Designing a minibinder against a DUF1330 domain

A histidine sits on a short stretch of helix in a DUF1330 domain-containing protein from Gammaproteobacteria, near a patch of hydrophobic side chains and several glutamates. That surface was the target for a 92-residue minibinder. All the structures and shifts in binding described here came from computation, with nothing measured at the bench.

Target sequence: MIVISNFEVTKGYEVWKKAFESNEAMRQKNNVKVIAYGHEKGNESNVYTVVEMNSIEDKKLKEPNMIESRENAGVNHASLKITSLSE

Starting binder: MKIDENLSFSERVKALYKELEEVLQYYYGMSIEDLVKRAKDPEEFRRKAKSYYSVARAYYPEEGLDPEVIKAMTPEIMEEIYKQAKEKIKNQ

A model of the two together, with the target as the first chain:
């Protein structure tokens, strides 16, 4: 399934991008394929990611370390929007 | 129990404590005490609580988690919840 995530970053885009790119091995282990990522043109704080994954139900929200990791990268979770595309 | 402006400060603390505890347990298998242990101070606790609630709401939009709950997580209310949870930890 294709999942689009949108969120604000508060520590700068490059801080987020470096953290995001460093997690590639973990994504491959969890069968998450990055299709695209970037910020809105003209707005470096507004980030989008597009990934392909097996299911959201396979992702455990019970991984507090992932929430902490995204916070350290500057992700404002209050702004988080997730859109799943149908087949 | 709804969290709204008609409740006293004490009533809002109790309602938010209950709502946050239920969400943490249901989606993360955690208590508020567990979350407090991950935070160095009340400000960090408030930020984490908003993050955990926001992630659950974003991943399961059909479950109807109320976005107004995040707004109810004011510094004053969350500091009181933090203190109550620290007291419970101390008494364990």
């Amino acid at each position: 399934m294709i999942v689009i995530s949108n969120f604000e970053v508060t520590k700068g885009y490059e801080v987020w991008k470096k953290a995001f790119e460093s997690n590639e091995a973990m994504r491959q282990k969890n069968n998450v394929k990055v299709i695209a990522y970037g910020h809105e043109k003209g707005n470096e704080s507004n980030v989008y990611t597009v990934v392909e994954m097996n299911s959201i139900e396979d992702k455990k929200l019970k991984e507090p370390n992932m929430i902490e990791s995204r916070e350290n990268a500057g992700v404002n979770h209050a702004s988080l929007k997730i859109t799943s595309l149908s087949e | 129990m709804k969290i709204d402006e008609n409740l006293s400060f004490s009533e809002r603390v109790k309602a938010l404590y209950k709502e946050l505890e239920e969400v943490l347990q249901y989606y993360y298998g955690m208590s508020i005490e567990d979350l407090v242990k991950r935070a160095k101070d009340p400000e960090e606790f408030r930020r984490k609580a908003k993050s955990y609630y926001s992630v659950a709401r974003a991943y399961y939009p059909e479950e109807g988690l109320d976005p107004e709950v995040i707004k109810a997580m004011t510094p004053e209310i969350m500091e009181e919840i933090y203190k109550q949870a620290k007291e419970k930890i101390k008494n364990q």

In the starting model, the binder's third helix lay across the target's Ile67 and His77 and reached Leu80 and Ile82. Its first helix met the target around Leu61. Each variant made one change to the best design so far and was compared with it.

1. Gly29 to Glu altered a binder loop residue that had no consistent contact with the target. The change was predicted to be neutral and was not kept. The glutamate formed a salt bridge with the target's Lys60, and the binder's Arg38 gained one with Glu68. Exposed charge pairs compete with water, which may explain why they added so little.

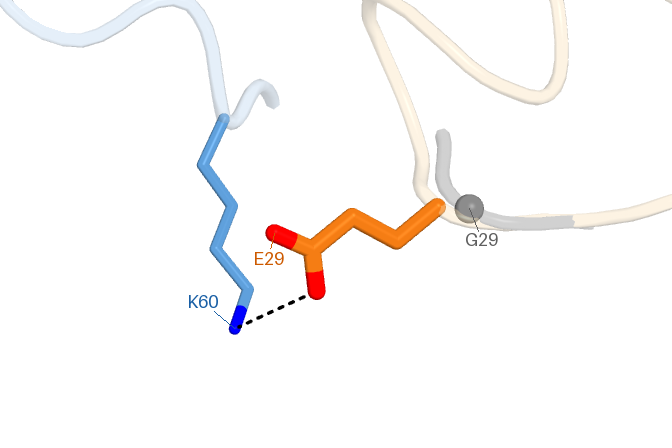
Gly29 to Glu beside the target's Lys60, with the old side chain in gray, the new one in orange and target residues in blue. In every panel, a dashed line is a polar contact in that particular model; the text follows the consensus of the predictions, so the two can differ.

2. Arg47 to Glu reversed the charge of a third-helix residue that formed a salt bridge with the target's Glu71. The variant performed about the same in silico and was set aside. The new glutamate only grazed Glu71, so that bridge appeared dispensable, perhaps because the binder's Lys48 also paired with Glu71.

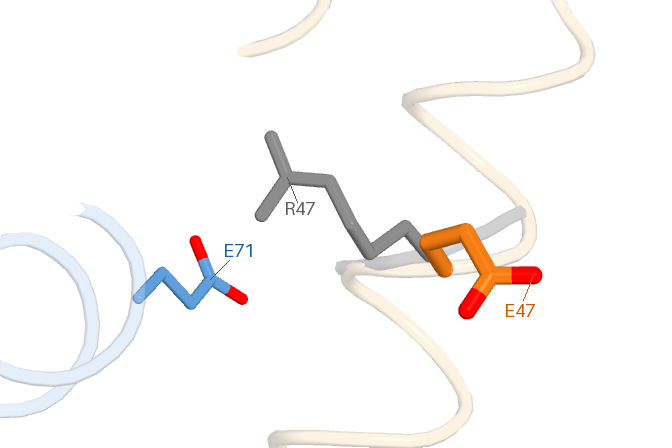
Arg47 to Glu, shown with the target's Glu71.

3. Val55 to Asn put an amide in the third helix, where valine had rested against the target's Ile67 and His77. The modelled interface deteriorated sharply, and the variant was dropped. No reliable bound arrangement emerged. Burying asparagine without hydrogen-bond partners is costly, so this central spot probably needed a nonpolar side chain.

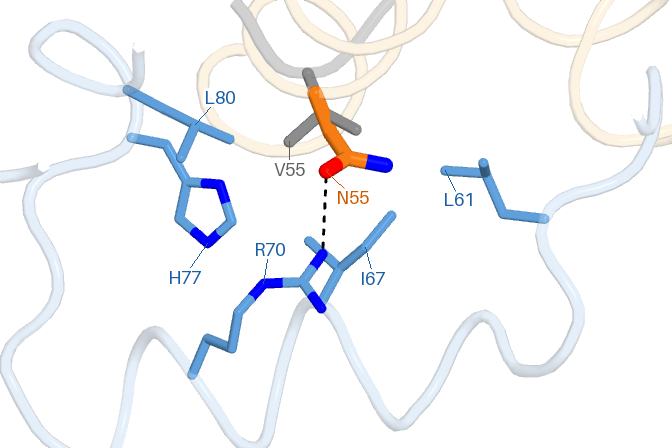
Val55 to Asn among the target's Leu61, Ile67, Arg70, His77 and Leu80.

4. Tyr60 to Gly removed a ring that leaned on the target's Leu61 from the loop after the third helix. Predicted binding was essentially unchanged, and tyrosine stayed. Glycine made no lasting contact. Elsewhere, the binder's Tyr52 gained a hydrogen bond to the target's Glu68, while its Arg38 left Pro64. The ring seemed to contribute little overall.

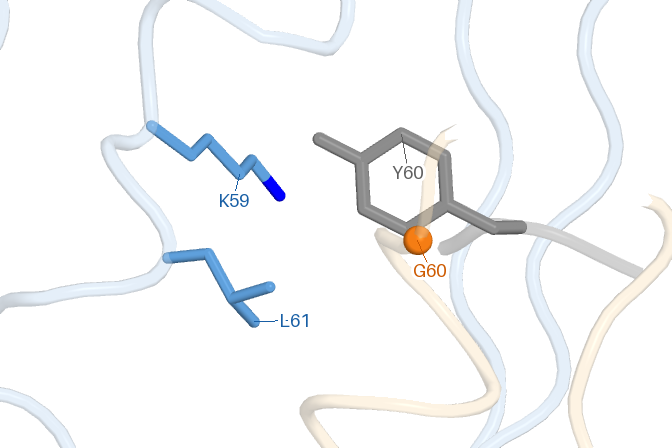
Tyr60 to Gly near the target's Lys59 and Leu61.

5. Ser10 to Glu added a charge to the first helix, at a position out of contact with the target. This was predicted to be neutral and was not carried forward. Glutamate made no contact either, and although the binder's Arg38 slipped off the target's Pro64, position 10 was probably too remote to matter.

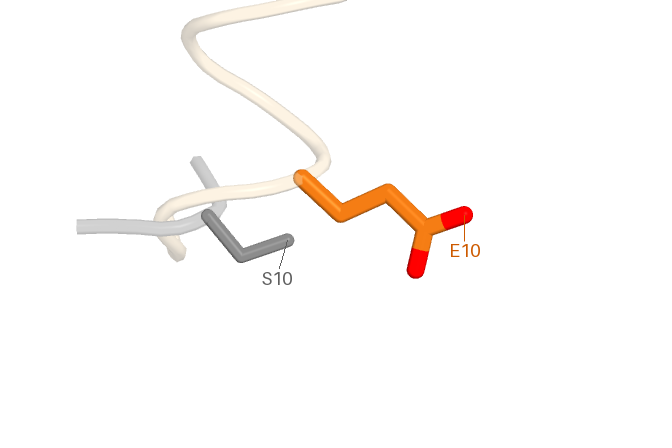
Ser10 to Glu, with no target residue close enough to draw.

6. Met30 to Ile changed a loop residue that just brushed the target's Pro64. The modelled interface held steady, and methionine remained. Isoleucine did not engage the target, and the binder's Lys48 lost its salt bridge to Glu71. Neither contact looked essential in this design.

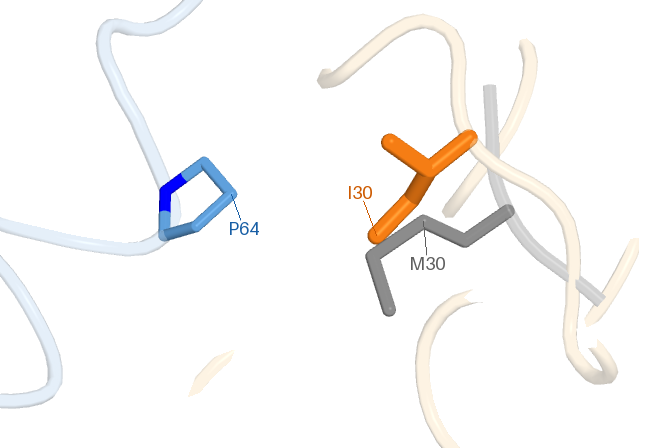
Met30 to Ile next to the target's Pro64.

7. Tyr27 to Ala trimmed a first-helix ring that lay against the target's Leu61. The variant outperformed the starting design in silico and became the best design so far. Alanine had no regular target contact. The binder's Arg38 also lost its contact with Pro64, Lys48 its bridge to Glu71, and Ser51 its hydrogen bond to His77. These losses do not explain the gain, though removing a bulky ring may have let the two surfaces settle together differently.

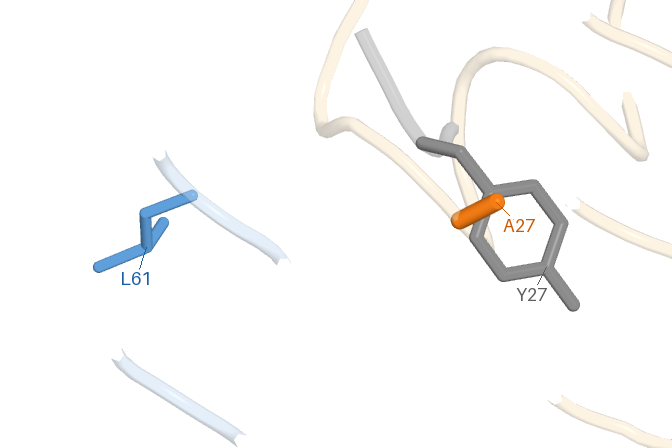
Tyr27 to Ala, shown with the target's Leu61.

8. Tyr52 to Phe took the hydroxyl off a third-helix ring that sat against the target's Pro64 and Ile67. The new design was predicted to bind more tightly, so Phe52 joined Ala27. The ring kept both partners. The binder's Arg38 gained packing and a salt bridge with the target's Glu68, and its Tyr26 gained a backbone hydrogen bond to Lys60, while its Tyr60 drew away from that lysine. A wholly nonpolar ring plausibly suited the proline and isoleucine better, with no hydroxyl to strip of water.

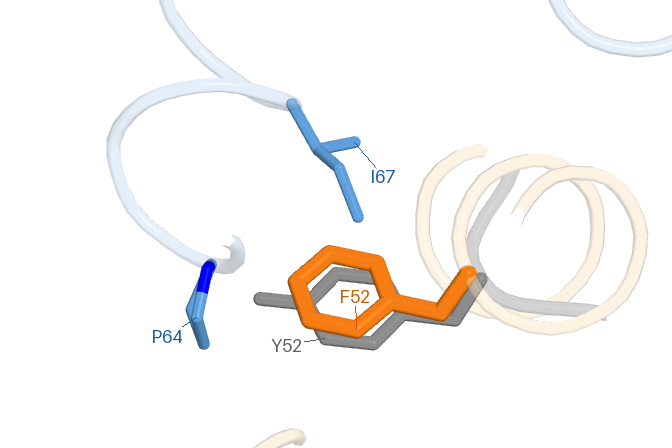
Tyr52 to Phe against the target's Pro64 and Ile67.

9. Lys48 to Gln neutralized a third-helix residue that by now formed salt bridges with the target's Glu68 and Glu71. The change was predicted to be deleterious, and lysine was retained. Glutamine held on to neither glutamate. The binder's Arg38 shifted from Asn65 and Glu68 toward the backbone of Pro64, and its Tyr59 and Tyr60 met the target's Lys60 as Tyr26 let go of it. A positive charge between the neighboring acids was probably worth more than the one at position 47.

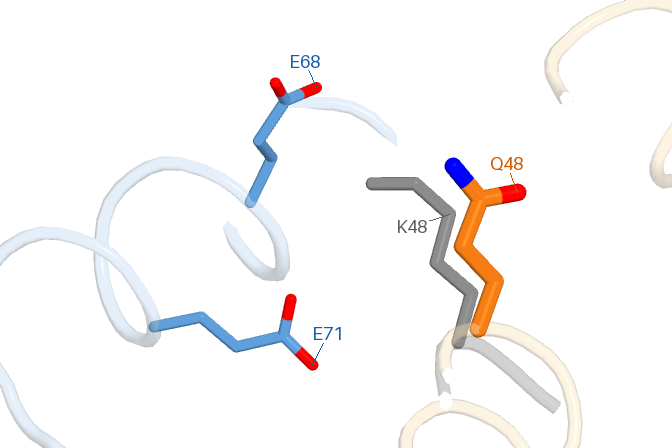
Lys48 to Gln facing the target's Glu68 and Glu71.

10. Tyr59 to Gln replaced a third-helix ring that touched the target's Ile56, Lys59, Glu63 and Ile82 and hydrogen-bonded to Lys59 and Glu63. The modelled interface improved, and Gln59 was carried forward with Ala27 and Phe52. Glutamine kept just the hydrogen bond to Glu63 and the contact with Ile82. A slimmer, flexible side chain may have served that partly polar, partly hydrophobic spot with less crowding.

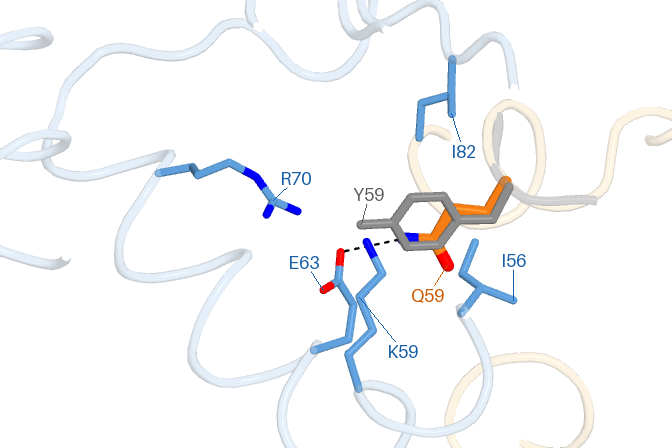
Tyr59 to Gln with the target's Ile56, Lys59, Glu63, Arg70 and Ile82.

11. Ser54 to Gly deleted a small third-helix side chain that nestled against the target's His77. This variant underperformed the best design so far in silico and was discarded. Glycine scarcely reached the histidine, and a new contact between the binder's Ile70 and the target's Ala78 did not compensate. The likely costs were lost packing and glycine's tendency to loosen a helix.

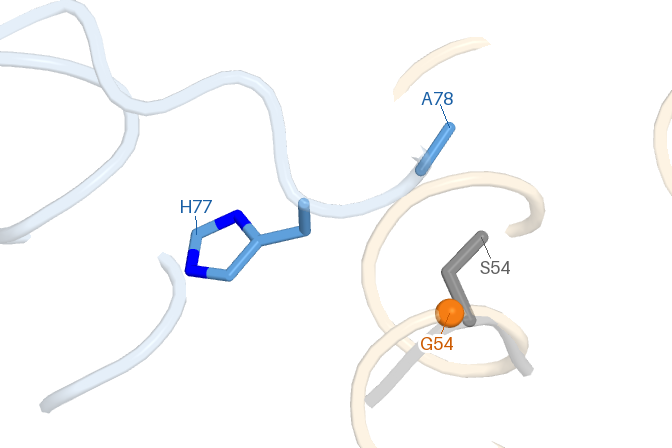
Ser54 to Gly beside the target's His77 and Ala78.

12. Leu65 to Ile changed the branching of a binder loop residue that stood clear of the target. Predicted binding hardly moved, and leucine was kept. Isoleucine stood clear as well, so the interface presumably had little way to register the difference.

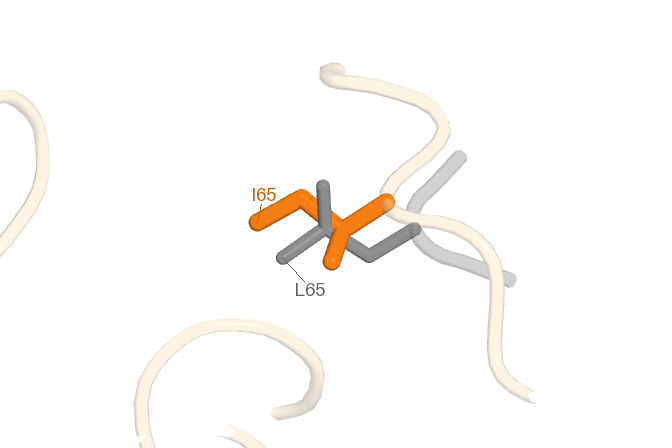
Leu65 to Ile, with no target residue within drawing range.

13. Tyr28 to Glu exchanged a first-helix ring that covered the target's Glu63, Pro64 and Ile67 for an acid. The variant was predicted to bind far more weakly and was rejected. The binder could no longer be placed on the target with confidence. Losing the ring probably uncovered the hydrophobic patch, and a negative charge near Glu63 may have added repulsion.

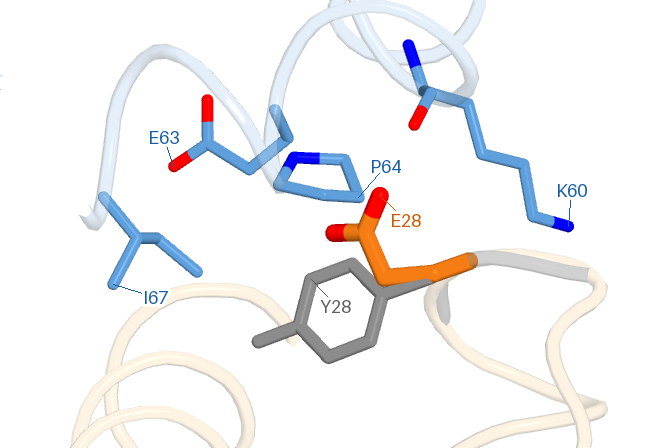
Tyr28 to Glu, laid onto the earlier design's pose, with the target's Lys60, Glu63, Pro64 and Ile67.

14. Ile70 to Leu altered a residue in the binder's fourth helix with no persistent target contact. The change was predicted to be neutral and was not adopted. Leucine also stayed off the target. The binder's Lys48 lost its bridge to Glu71, again with no evident penalty.

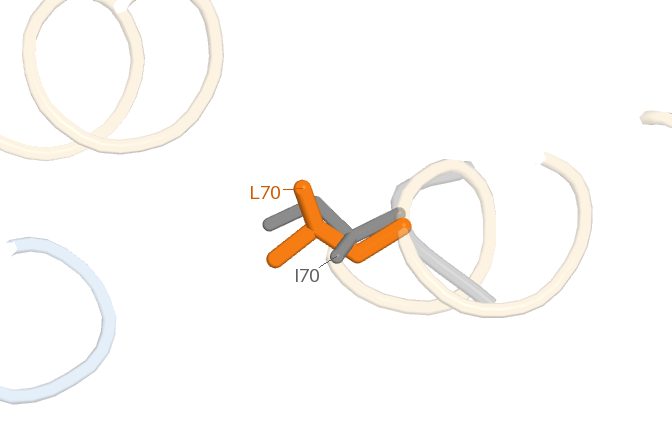
Ile70 to Leu, with no target residue near enough to show.

15. Tyr28 to Val put a small hydrophobic residue in place of the ring spanning the target's Glu63, Pro64 and Ile67. It underperformed by a wide margin in silico, so tyrosine stayed. Valine touched only the target's Lys62, while the binder's Val55 lost its packing with Glu63 and its Arg38 lost packing with Glu68. Together with the glutamate result, this suggested that the position needed the ring's size and reach, and that being nonpolar was not enough.

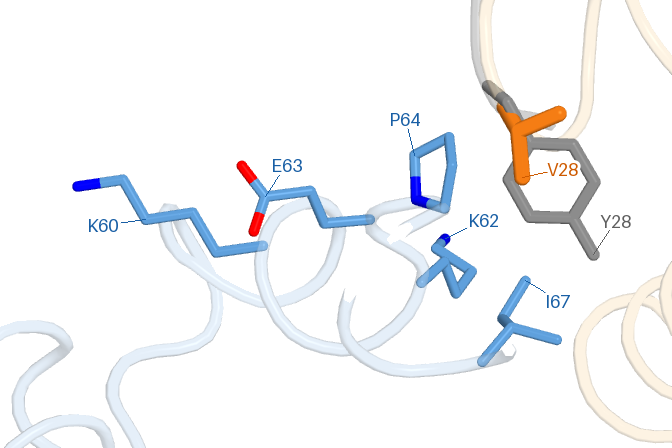
Tyr28 to Val with the target's Lys60, Lys62, Glu63, Pro64 and Ile67.

16. Tyr60 to Leu changed a loop residue that now only skimmed the target's Glu57. Binding was predicted to be weaker, and the change was dropped. Leucine found no stable partner on the target. The contacts do not account for this result, particularly as glycine had been tolerated here, although that was in the starting design.

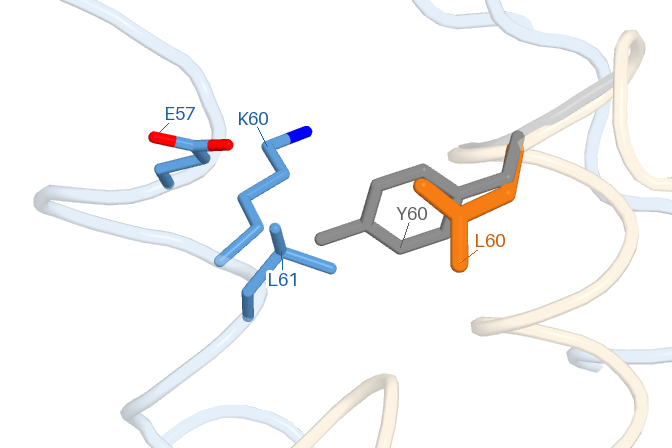
Tyr60 to Leu near the target's Glu57, Lys60 and Leu61.

17. Ser51 to Thr added a methyl group to a third-helix residue that hydrogen-bonded to the target's Glu71 and touched His77. The modelled interface deteriorated, and serine was retained. Threonine preserved both interactions, but the binder's Ser54 came off His77, its Lys48 lost the bridge to Glu71, and its Arg38 stopped packing against Glu68. The branched side chain may have been too bulky for a close fit, nudging its neighbors away.

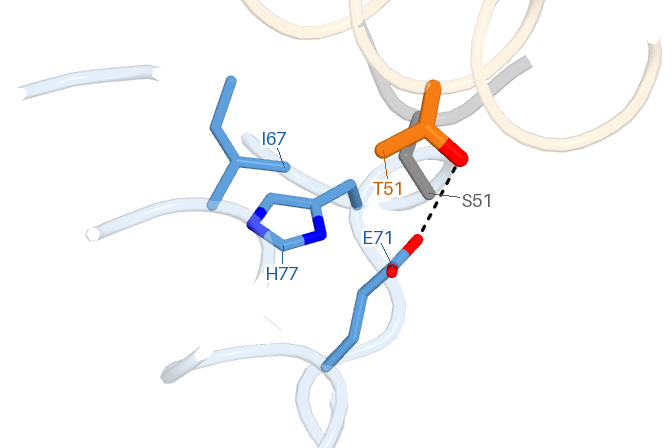
Ser51 to Thr among the target's Ile67, Glu71 and His77.

The best design overall was variant 10, which combined Tyr27 to Ala, Tyr52 to Phe and Tyr59 to Gln. It was predicted to bind much more tightly than the starting design, and its interface was modelled with confidence.

Final binder: MKIDENLSFSERVKALYKELEEVLQYAYGMSIEDLVKRAKDPEEFRRKAKSFYSVARAQYPEEGLDPEVIKAMTPEIMEEIYKQAKEKIKNQ

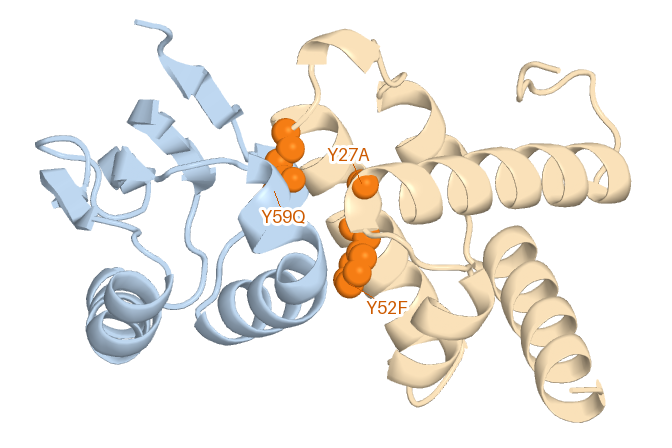
The final complex, with the target in pale blue, the binder in pale orange and the side chains that differ from the start as orange spheres.

For this target, the predictions favor close hydrophobic cover over its Pro64 and Ile67. On the binder, that means a large ring at position 28, phenylalanine in preference to tyrosine at 52, and a nonpolar residue such as valine at 55, which also reaches the target's His77. Small serines at binder positions 51 and 54 suit that histidine, with Ser51 also hydrogen-bonding to the target's Glu71.

Around this core, the predictions favor a positive charge at binder position 48, facing the target's Glu68 and Glu71, and glutamine at 59, between Glu63 and Ile82. The binder's Arg38 and Ala58 complete the modelled interface at Glu68 and at Leu80 and Ile82, though neither was varied. Extra salt bridges at the rim brought no predicted gain.

The choices to avoid in the binder are a polar residue at 55, a small or acidic one at 28, loss of the charge at 48, threonine at 51, glycine at 54 and leucine at 60. Bulky tyrosines at 27 and 59 are also disfavored: at both positions, the predictions preferred a smaller side chain that touched less of the target.